Mutations in a minibinder against a Streptomycetaceae anti-sigma factor antagonist

The surface that the binder covers on its target, an anti-sigma factor antagonist from Streptomycetaceae, is formed by helical segments and their adjoining loops. It combines hydrophobic side chains and glycines with a few charged residues.

Target sequence: MIDVSTRQPVRERSVGPYTVVELHGEIDMLSAPTVTARLDVLTSAGQPLLVLDLRPVTFIDCGGLGVLCRVRRRTLRRGGKLRLVVDGHRIPRILRFVGLNRAFDLYATLPDALH

Starting minibinder, 77 residues: SPPSPEELKEIFEYHKLLFELMLDLMEKRGKTDSEGYKDVFKVYEGMKAAYEAGTLDVKKLFEAFLELLQEFKPEYM

Computed backbone of the complex, before any changes:
């Protein structure tokens, strides 16, 4: 059984001027340090243009919410742009339930988020 | 506009889940004497008491939660 190591929780790629970051599985208190470390690198210089694809995310808690708030803060501080791709009601509902429903630019598909 | 009773229950239950996960993690790591644990526990207990009393203020809950979130930096594992 190789299910633990067959899928990385964070995948990055360049699409034009944007860095697209896919997050997978549970983004929580246990995984947040790893995700944060990757996103901190991407927000440490220049004017970051980030798209976080959250469609593969299955669960998010305070650790994951903290990751989102941190990357937002760091991106905006550098004059960059942060966009989130979500394909249902779960993440938007979570954001609403914690008072963050207007904090992020949400898109239903990756092509929409890249324009 | 204020949340409906059903929305308030959903908001409460979601925050309860989040606080319990935070507390459980810190308990398993022996961090119950930390200021972080005490801060989370205090907000958690206050939220439960206010909900049971019918006085839970969602705006104050959001503010308290987001403040904890910004300051919370647990040493995981």
């Amino acid at each position: 059984m190789i299910d633990v190591s067959t899928r990385q929780p964070v995948r990055e790629r360049s699409v034009g001027p944007y860095t697209v970051v896919e997050l997978h599985g549970e983004i929580d208190m246990l995984s947040a340090p790893t995700v944060t470390a990757r996103l901190d690198v991407l927000t440490s210089a220049g004017q970051p243009l980030l798209v976080l694809d959250l469609r593969p995310v299955t669960f998010i808690d305070c650790g994951g919410l903290g990751v989102l708030c941190r990357v937002r803060r760091r991106t905006l501080r550098r004059g960059g742009k942060l966009r989130l791709v979500v394909d249902g009601h779960r993440i938007p509902r979570i954001l609403r339930f914690v008072g963050l429903n207007r904090a992020f630019d949400l898109y239903a598909t990756l092509p929409d988020a890249l324009h | 506009s204020p949340p409906s009773p059903e929305e308030l229950k959903e908001i409460f239950e979601y925050h309860k889940l989040l606080f319990e996960l935070m507390l459980d993690l810190m308990e398993k790591r022996g961090k119950t004497d930390s200021e972080g644990y005490k801060d989370v526990f205090k907000v958690y207990e206050g939220m439960k008491a206010a909900y049971e009393a019918g006085t839970l203020d969602v705006k104050k809950l959001f503010e308290a939660f987001l403040e904890l979130l910004q300051e919370f930096k647990p040493e995981y594992m």

All structures here are computed, and each effect on binding is a prediction drawn from a model's assessment of the interface, not a measurement. Every candidate is made from the best design so far and compared with it. Mutations always refer to the binder.

Leu18Lys, in helix 1, leaves predicted binding about the same. Neither the starting design nor this candidate is placed reliably on the target, so the exchange of a hydrophobic side chain for a charged one cannot be read in terms of contacts. The starting design is retained.

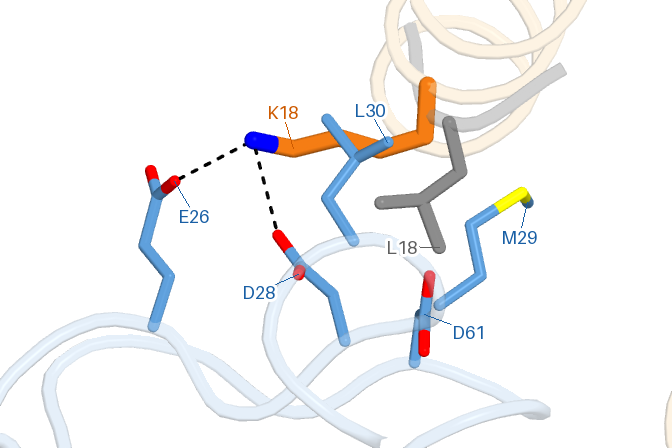
Leu18Lys near target Glu26, Asp28, Met29, Leu30 and Asp61, with the old binder overlaid on the new pose, the old side chain gray, the new one orange and target residues blue. These views use one predicted model apiece and draw its polar contacts as dashes; the description keeps to bonds found in a majority of the models.

Glu7Arg gives a predicted loss and is dropped. It reverses a charge near the beginning of helix 1, but the binding mode is uncertain both before and after, so no particular contact explains the result.

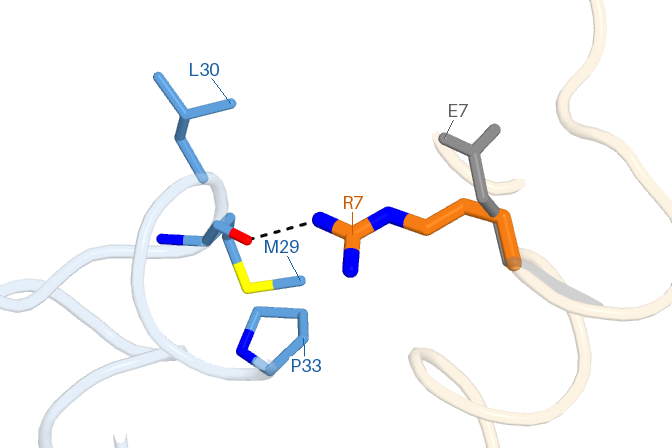
Glu7Arg near target Met29, Leu30 and Pro33, with the old binder overlaid on the new pose.

Phe62Met + Phe65Val also brings a predicted loss and is set aside. Two aromatic rings on helix 3 give way to smaller hydrophobic side chains. The binder still lacks a dependable placement, and the effects of the two mutations cannot be separated.

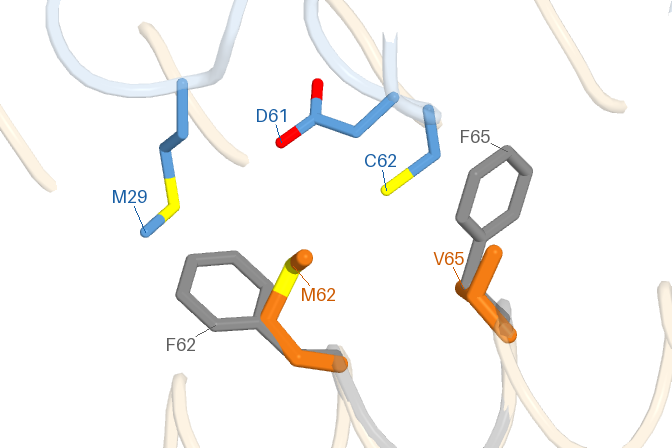
Phe62Met + Phe65Val near target Met29, Asp61 and Cys62, with the old binder overlaid on the new pose.

Leu25Glu + Phe62Gln produces a large predicted gain and becomes the best design so far. The binder now has a well-defined position. Its Gln62, on helix 3, hydrogen-bonds to the backbone of target Arg96 and Phe97 and rests against Phe97, Val98 and Gly99, while its Glu25, on helix 1, lies against target Met29. Backbone carbonyls are often exposed where a helix ends, as the target's does here, and glutamine can donate hydrogen bonds that phenylalanine and methionine side chains cannot. This is a plausible source of the gain, although neither mutation is tested alone.

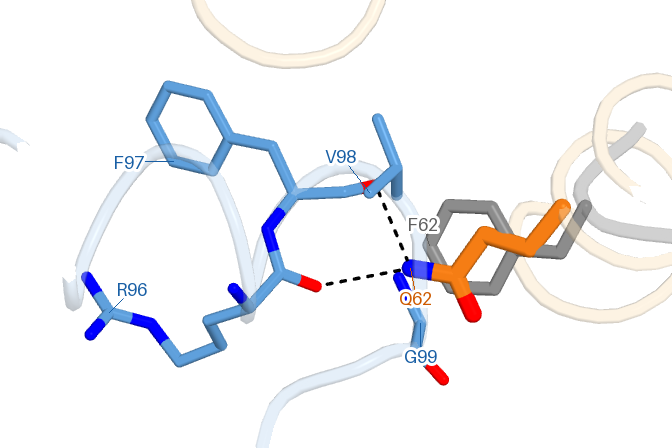
Phe62Gln with target Arg96, Phe97, Val98 and Gly99.

Leu21Val + Pro74Asp yields a predicted gain, and both mutations are carried forward. On helix 1, Leu21 only grazes target Met29, Phe59 and Asp61, whereas the shorter valine sits against target Cys62. On helix 3, Pro74 has no lasting contact, and the aspartate comes just within reach of target Arg73. Binder Leu18 gains contact with target Cys62 and Leu65, and binder Met77 with Gly63, while binder Leu69 leaves target Gly66. Helix 1 may be seated better, but the credit belongs to the pair.

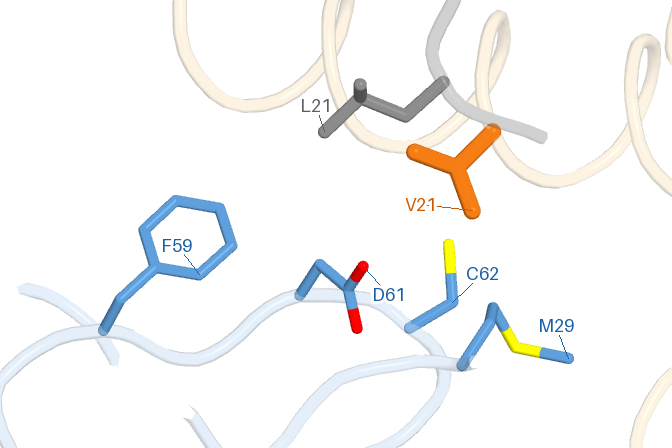
Leu21Val with target Met29, Phe59, Asp61 and Cys62.

Lys73Asn, in helix 3, gives a predicted gain and is kept. The lysine lies on target Gly66 with its positive charge close to that of target Arg73, whereas the neutral asparagine merely brushes target Cys62 and Gly66. Relief of charge repulsion probably outweighs the reduced packing. Binder Met77 also trades contact with target Gly66 for Ala32, and binder Leu69 parts from target Leu65.

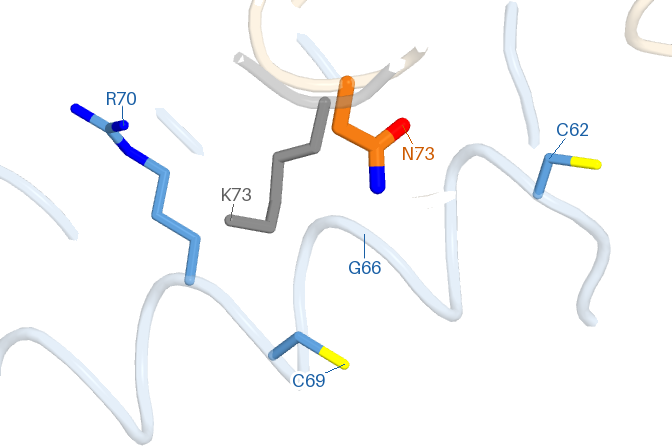
Lys73Asn with target Cys62, Gly66, Cys69 and Arg70.

Ile11Val + Leu18Tyr results in a predicted loss and is not retained. Valine preserves the isoleucine's contact with target Phe97. Tyrosine keeps the leucine's contacts with target Asp61, Cys62 and Leu65, reaches Val98 and hydrogen-bonds to the Ile60 backbone. However, binder Tyr14 loses those same interactions with Ile60 and Val98, and binder Glu7 leaves target Phe97. The new ring seems to take over its neighbour's role on helix 1, although the valine may share in the loss.

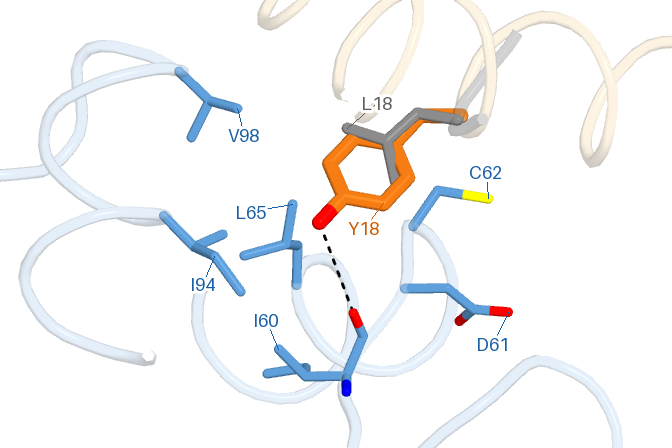
Leu18Tyr with target Ile60, Asp61, Cys62, Leu65, Ile94 and Val98.

With Gln62Arg + Asn73Leu, predicted binding is essentially unchanged, and the best design so far stands. Arginine maintains the glutamine's hydrogen bonds to the backbone of target Arg96 and Phe97, though not its contact with Gly99, which fits a preference for a donor here. Leucine settles on target Gly66 without restoring a positive charge. Smaller changes may offset each other: binder Val21 and Leu69 gain packing, while Met22 and Met77 lose some.

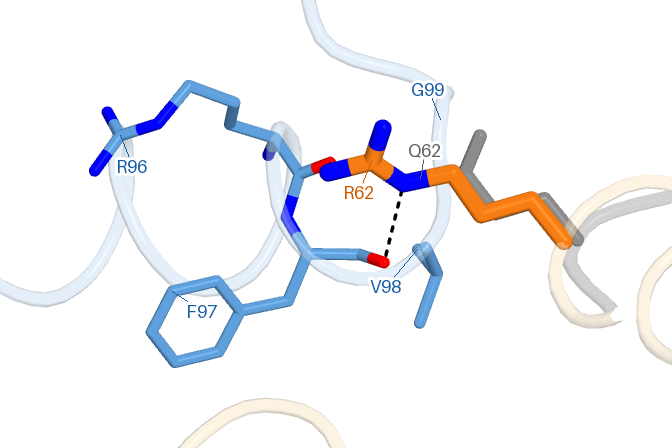
Gln62Arg with target Arg96, Phe97, Val98 and Gly99.

Glu10Met + Leu17Ile, both in helix 1, leads to a predicted loss and is discarded. Methionine touches target Arg93 and Phe97 but cannot form the glutamate's salt bridge to Arg93. Isoleucine, which branches closer to the backbone, loses the leucine's contact with target Phe59. From this candidate alone, either change could be responsible.

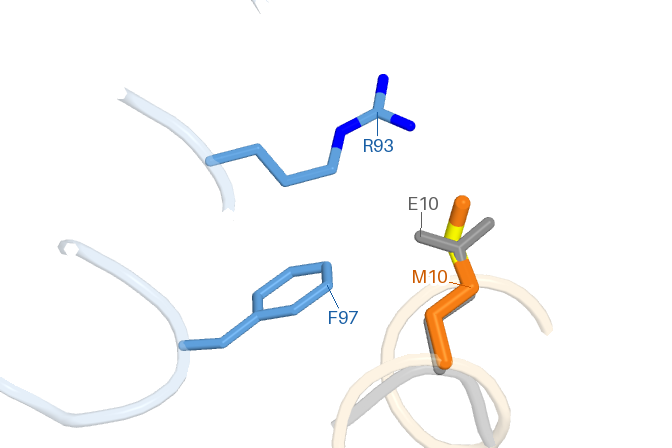
Glu10Met with target Arg93 and Phe97.

Glu10Ala is neutral in the prediction and is not adopted. Alanine also gives up the salt bridge to target Arg93 while staying against Phe97, and binder Leu69 regains target Leu65. The bridge thus appears dispensable, which suggests that the preceding loss comes from Leu17Ile or from something specific to methionine.

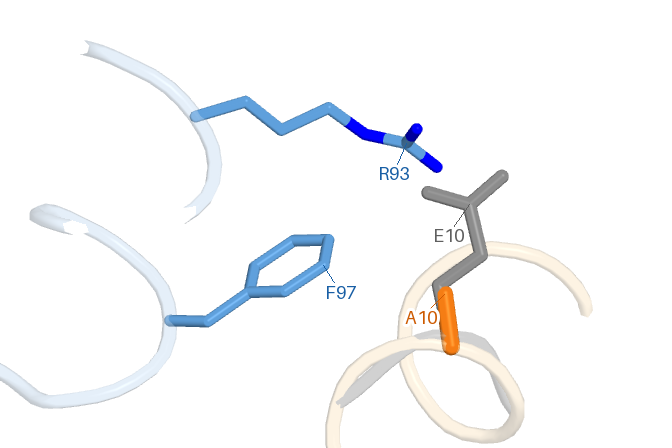
Glu10Ala with target Arg93 and Phe97.

Gly36Leu + Lys48Leu makes no appreciable difference to predicted binding and is left out. Both positions lie in helix 2, and neither engages the target consistently before or after mutation. The added hydrophobic surface presumably has no partner on the target.

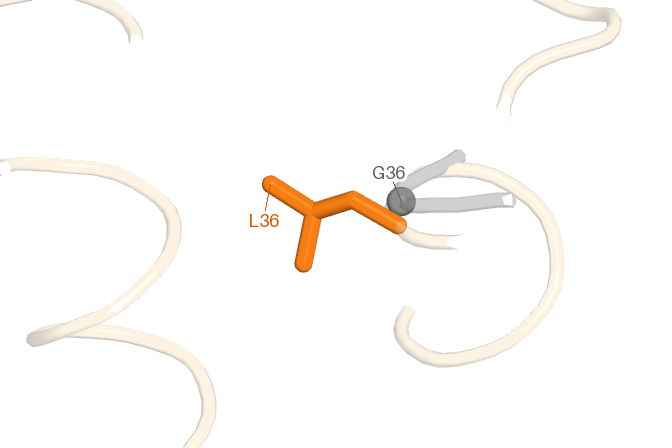
Gly36Leu, with no target residue near enough to be drawn.

Phe72Ile causes a large predicted loss, so the phenylalanine stays. Its ring, on helix 3, lies against target Met29, which isoleucine hardly reaches. Binder Leu17 also loses target Phe59, and extra packing by binder Leu69 and Asn73 does not compensate. Methionine often pairs favorably with aromatic rings, and a shorter, branched side chain is probably a poor substitute for that broad face.

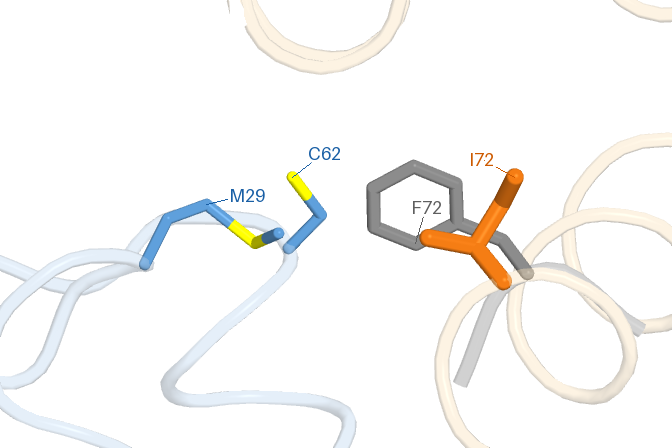
Phe72Ile with target Met29 and Cys62.

For Glu25Trp + Met77Lys, the prediction shows neither gain nor loss, and the pair is not taken up. Tryptophan contacts target Met29, as the glutamate does. Lysine, at the binder's terminal loop position, gives up the methionine's contacts with target Met29, Ala32 and Gly63. Those contacts may matter little, or the tryptophan and a renewed contact between binder Leu69 and target Leu65 may make up for them.

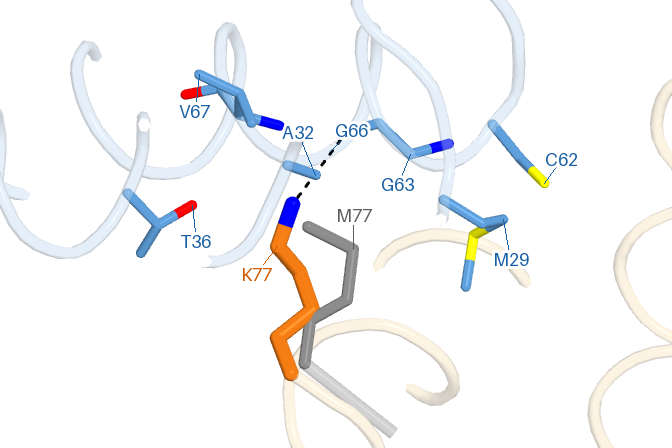
Met77Lys with target Met29, Ala32, Thr36, Cys62, Gly63, Gly66 and Val67.

Leu18Ala + Asn73Leu gives a predicted loss and is dropped. Where Leu18 spans target Asp61, Cys62 and Leu65, alanine only skims Cys62. Leu73 rests on target Gly66 and binder Tyr14 picks up target Leu65, but binder Glu7 and Tyr14 lose Phe97, and binder Met22 loses Cys62. Since Asn73Leu is also part of a neutral candidate, the shortened side chain at position 18 is the likelier cause.

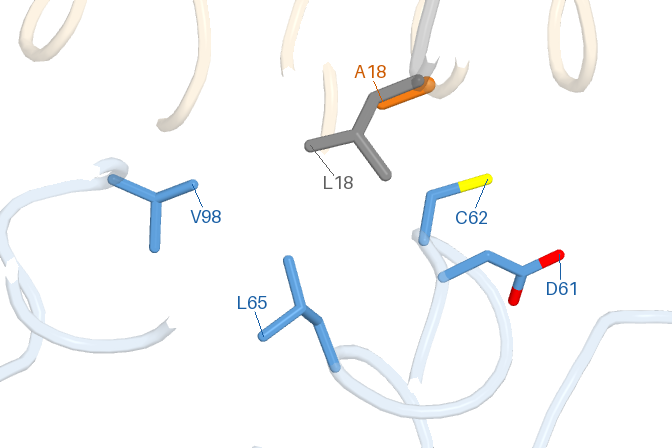
Leu18Ala with target Asp61, Cys62, Leu65 and Val98.

Ile11Leu leaves predicted binding level, and the isoleucine is retained. Both isomers lie against target Phe97, suggesting that this contact accepts more than one aliphatic shape. Elsewhere, binder Glu7 slips off Phe97 and binder Leu69 meets target Leu65.

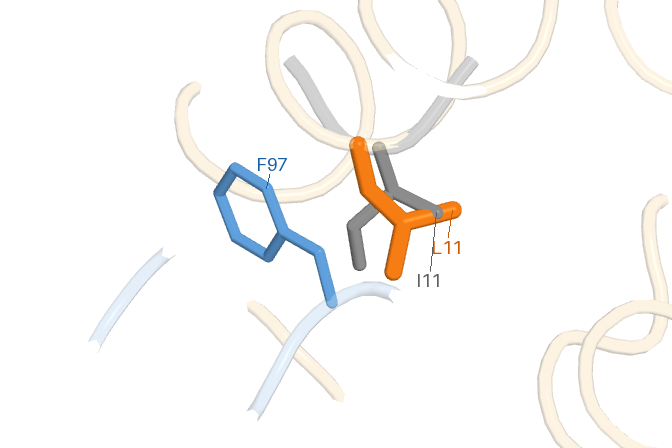
Ile11Leu with target Phe97.

His15Ser brings a large predicted loss and is rejected. The histidine, on helix 1, sits against target Val98, and with serine the binder can no longer be placed reliably. The ring may supply bulk that helps seat the helix, but its contact with Val98 does not fully explain so large an effect.

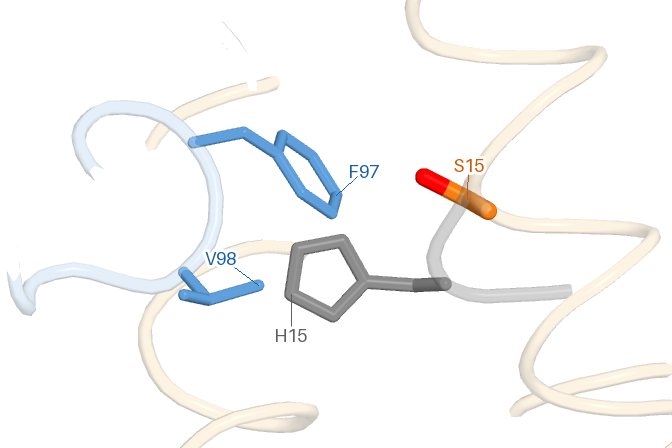
His15Ser with target Phe97 and Val98.

Glu10Asp + Phe72Gly shows a large predicted loss and is not kept. The binder shifts, losing the Glu10 salt bridge to target Arg93 and the Phe72 contact with target Met29. Asp10 now makes only a glancing contact with target Pro33, as does Gly72 with target Phe97. Binder Glu7 and Met77 lose packing, while binder Phe65 meets target Cys62. Given the single mutations at positions 10 and 72, removal of the ring is the more probable cause, and glycine may also loosen helix 3.

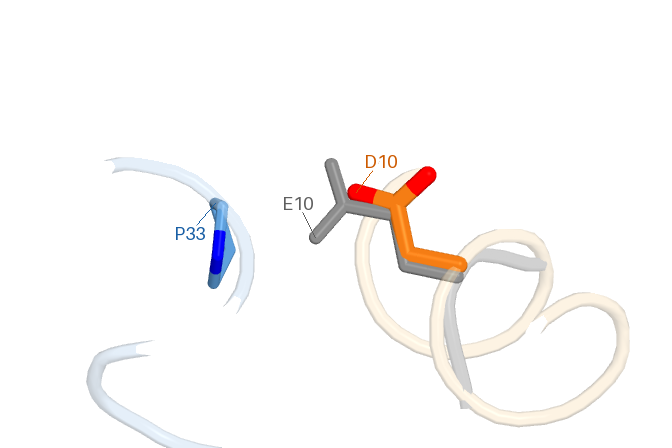
Glu10Asp near target Pro33, with the old binder overlaid on the new pose.

Leu18Met + Phe65Thr gives a predicted loss and is set aside. Methionine keeps the leucine's contact with target Cys62 but not with Asp61 or Leu65. On helix 3, Phe65 covers target Leu65 and Val98, whereas the small, polar threonine makes no persistent contact. Both mutations appear to thin the hydrophobic centre of the interface, despite new packing by binder Tyr14, His15 and Leu69, and their shares are unresolved.

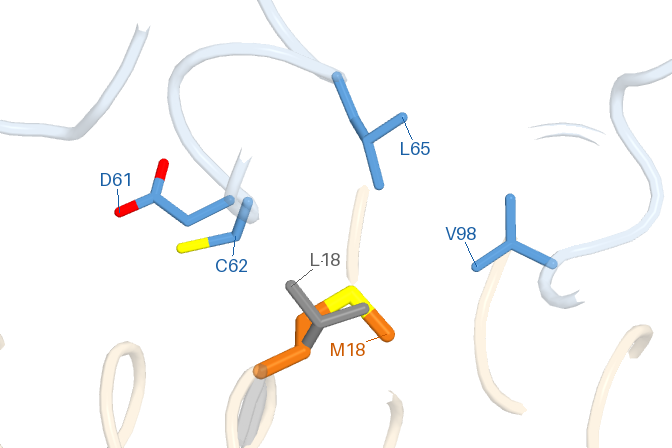
Leu18Met with target Asp61, Cys62, Leu65 and Val98.

Asn73Gln has no clear effect on predicted binding, so the asparagine remains. In place of faint contacts with target Cys62 and Gly66, the longer amide hydrogen-bonds to the Gly66 backbone and to target Arg73, and lies against Gly66 and Arg70. Binder Met77 exchanges target Ala32 for Gly66, and binder Leu69 regains target Leu65. That the added bonds bring no predicted gain suggests that what matters most here is the absence of positive charge.

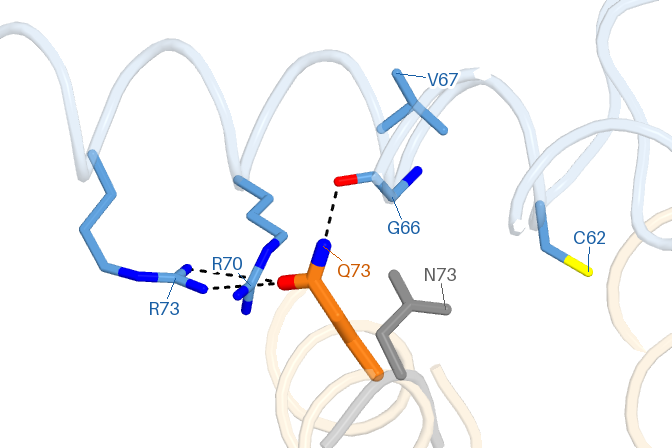
Asn73Gln with target Cys62, Gly66, Val67, Arg70 and Arg73.

The best design overall carries Leu21Val + Leu25Glu + Phe62Gln + Lys73Asn + Pro74Asp. It shows a large predicted gain over the starting design, and its interface is modelled with confidence.

Final sequence: SPPSPEELKEIFEYHKLLFEVMLDEMEKRGKTDSEGYKDVFKVYEGMKAAYEAGTLDVKKLQEAFLELLQEFNDEYM

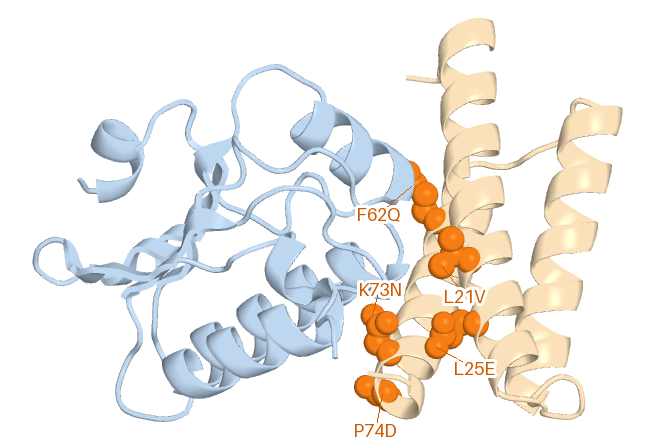
The whole final complex, with the target pale blue, the binder pale orange and the side chains that differ from the start as orange spheres.

The predictions favor a binder that covers this target's hydrophobic surface with helices 1 and 3. The clearest requirements are an aromatic ring at binder position 72, against target Met29, and histidine rather than a small residue at position 15, against target Val98. Paired mutations also support keeping binder Leu18 on target Asp61, Cys62 and Leu65, binder Phe65 on target Leu65 and Val98, and binder Leu17 on target Phe59. The compact Val21 is favored together with Asp74, and binder Tyr14 appears to need room to reach the target's Ile60 backbone.

Around this centre, the favored design offers a long hydrogen-bond donor at binder position 62 to the backbone of target Arg96 and Phe97, has Glu25 beside target Met29, and keeps binder position 73 uncharged. There is some freedom at binder positions 10 and 11, and apparently at 25, 36, 48 and 77. The predictions argue against a lysine facing target Arg73, against trimming the binder's rings at positions 15, 72 and probably 65, and against either crowding or emptying the space filled by its Leu18.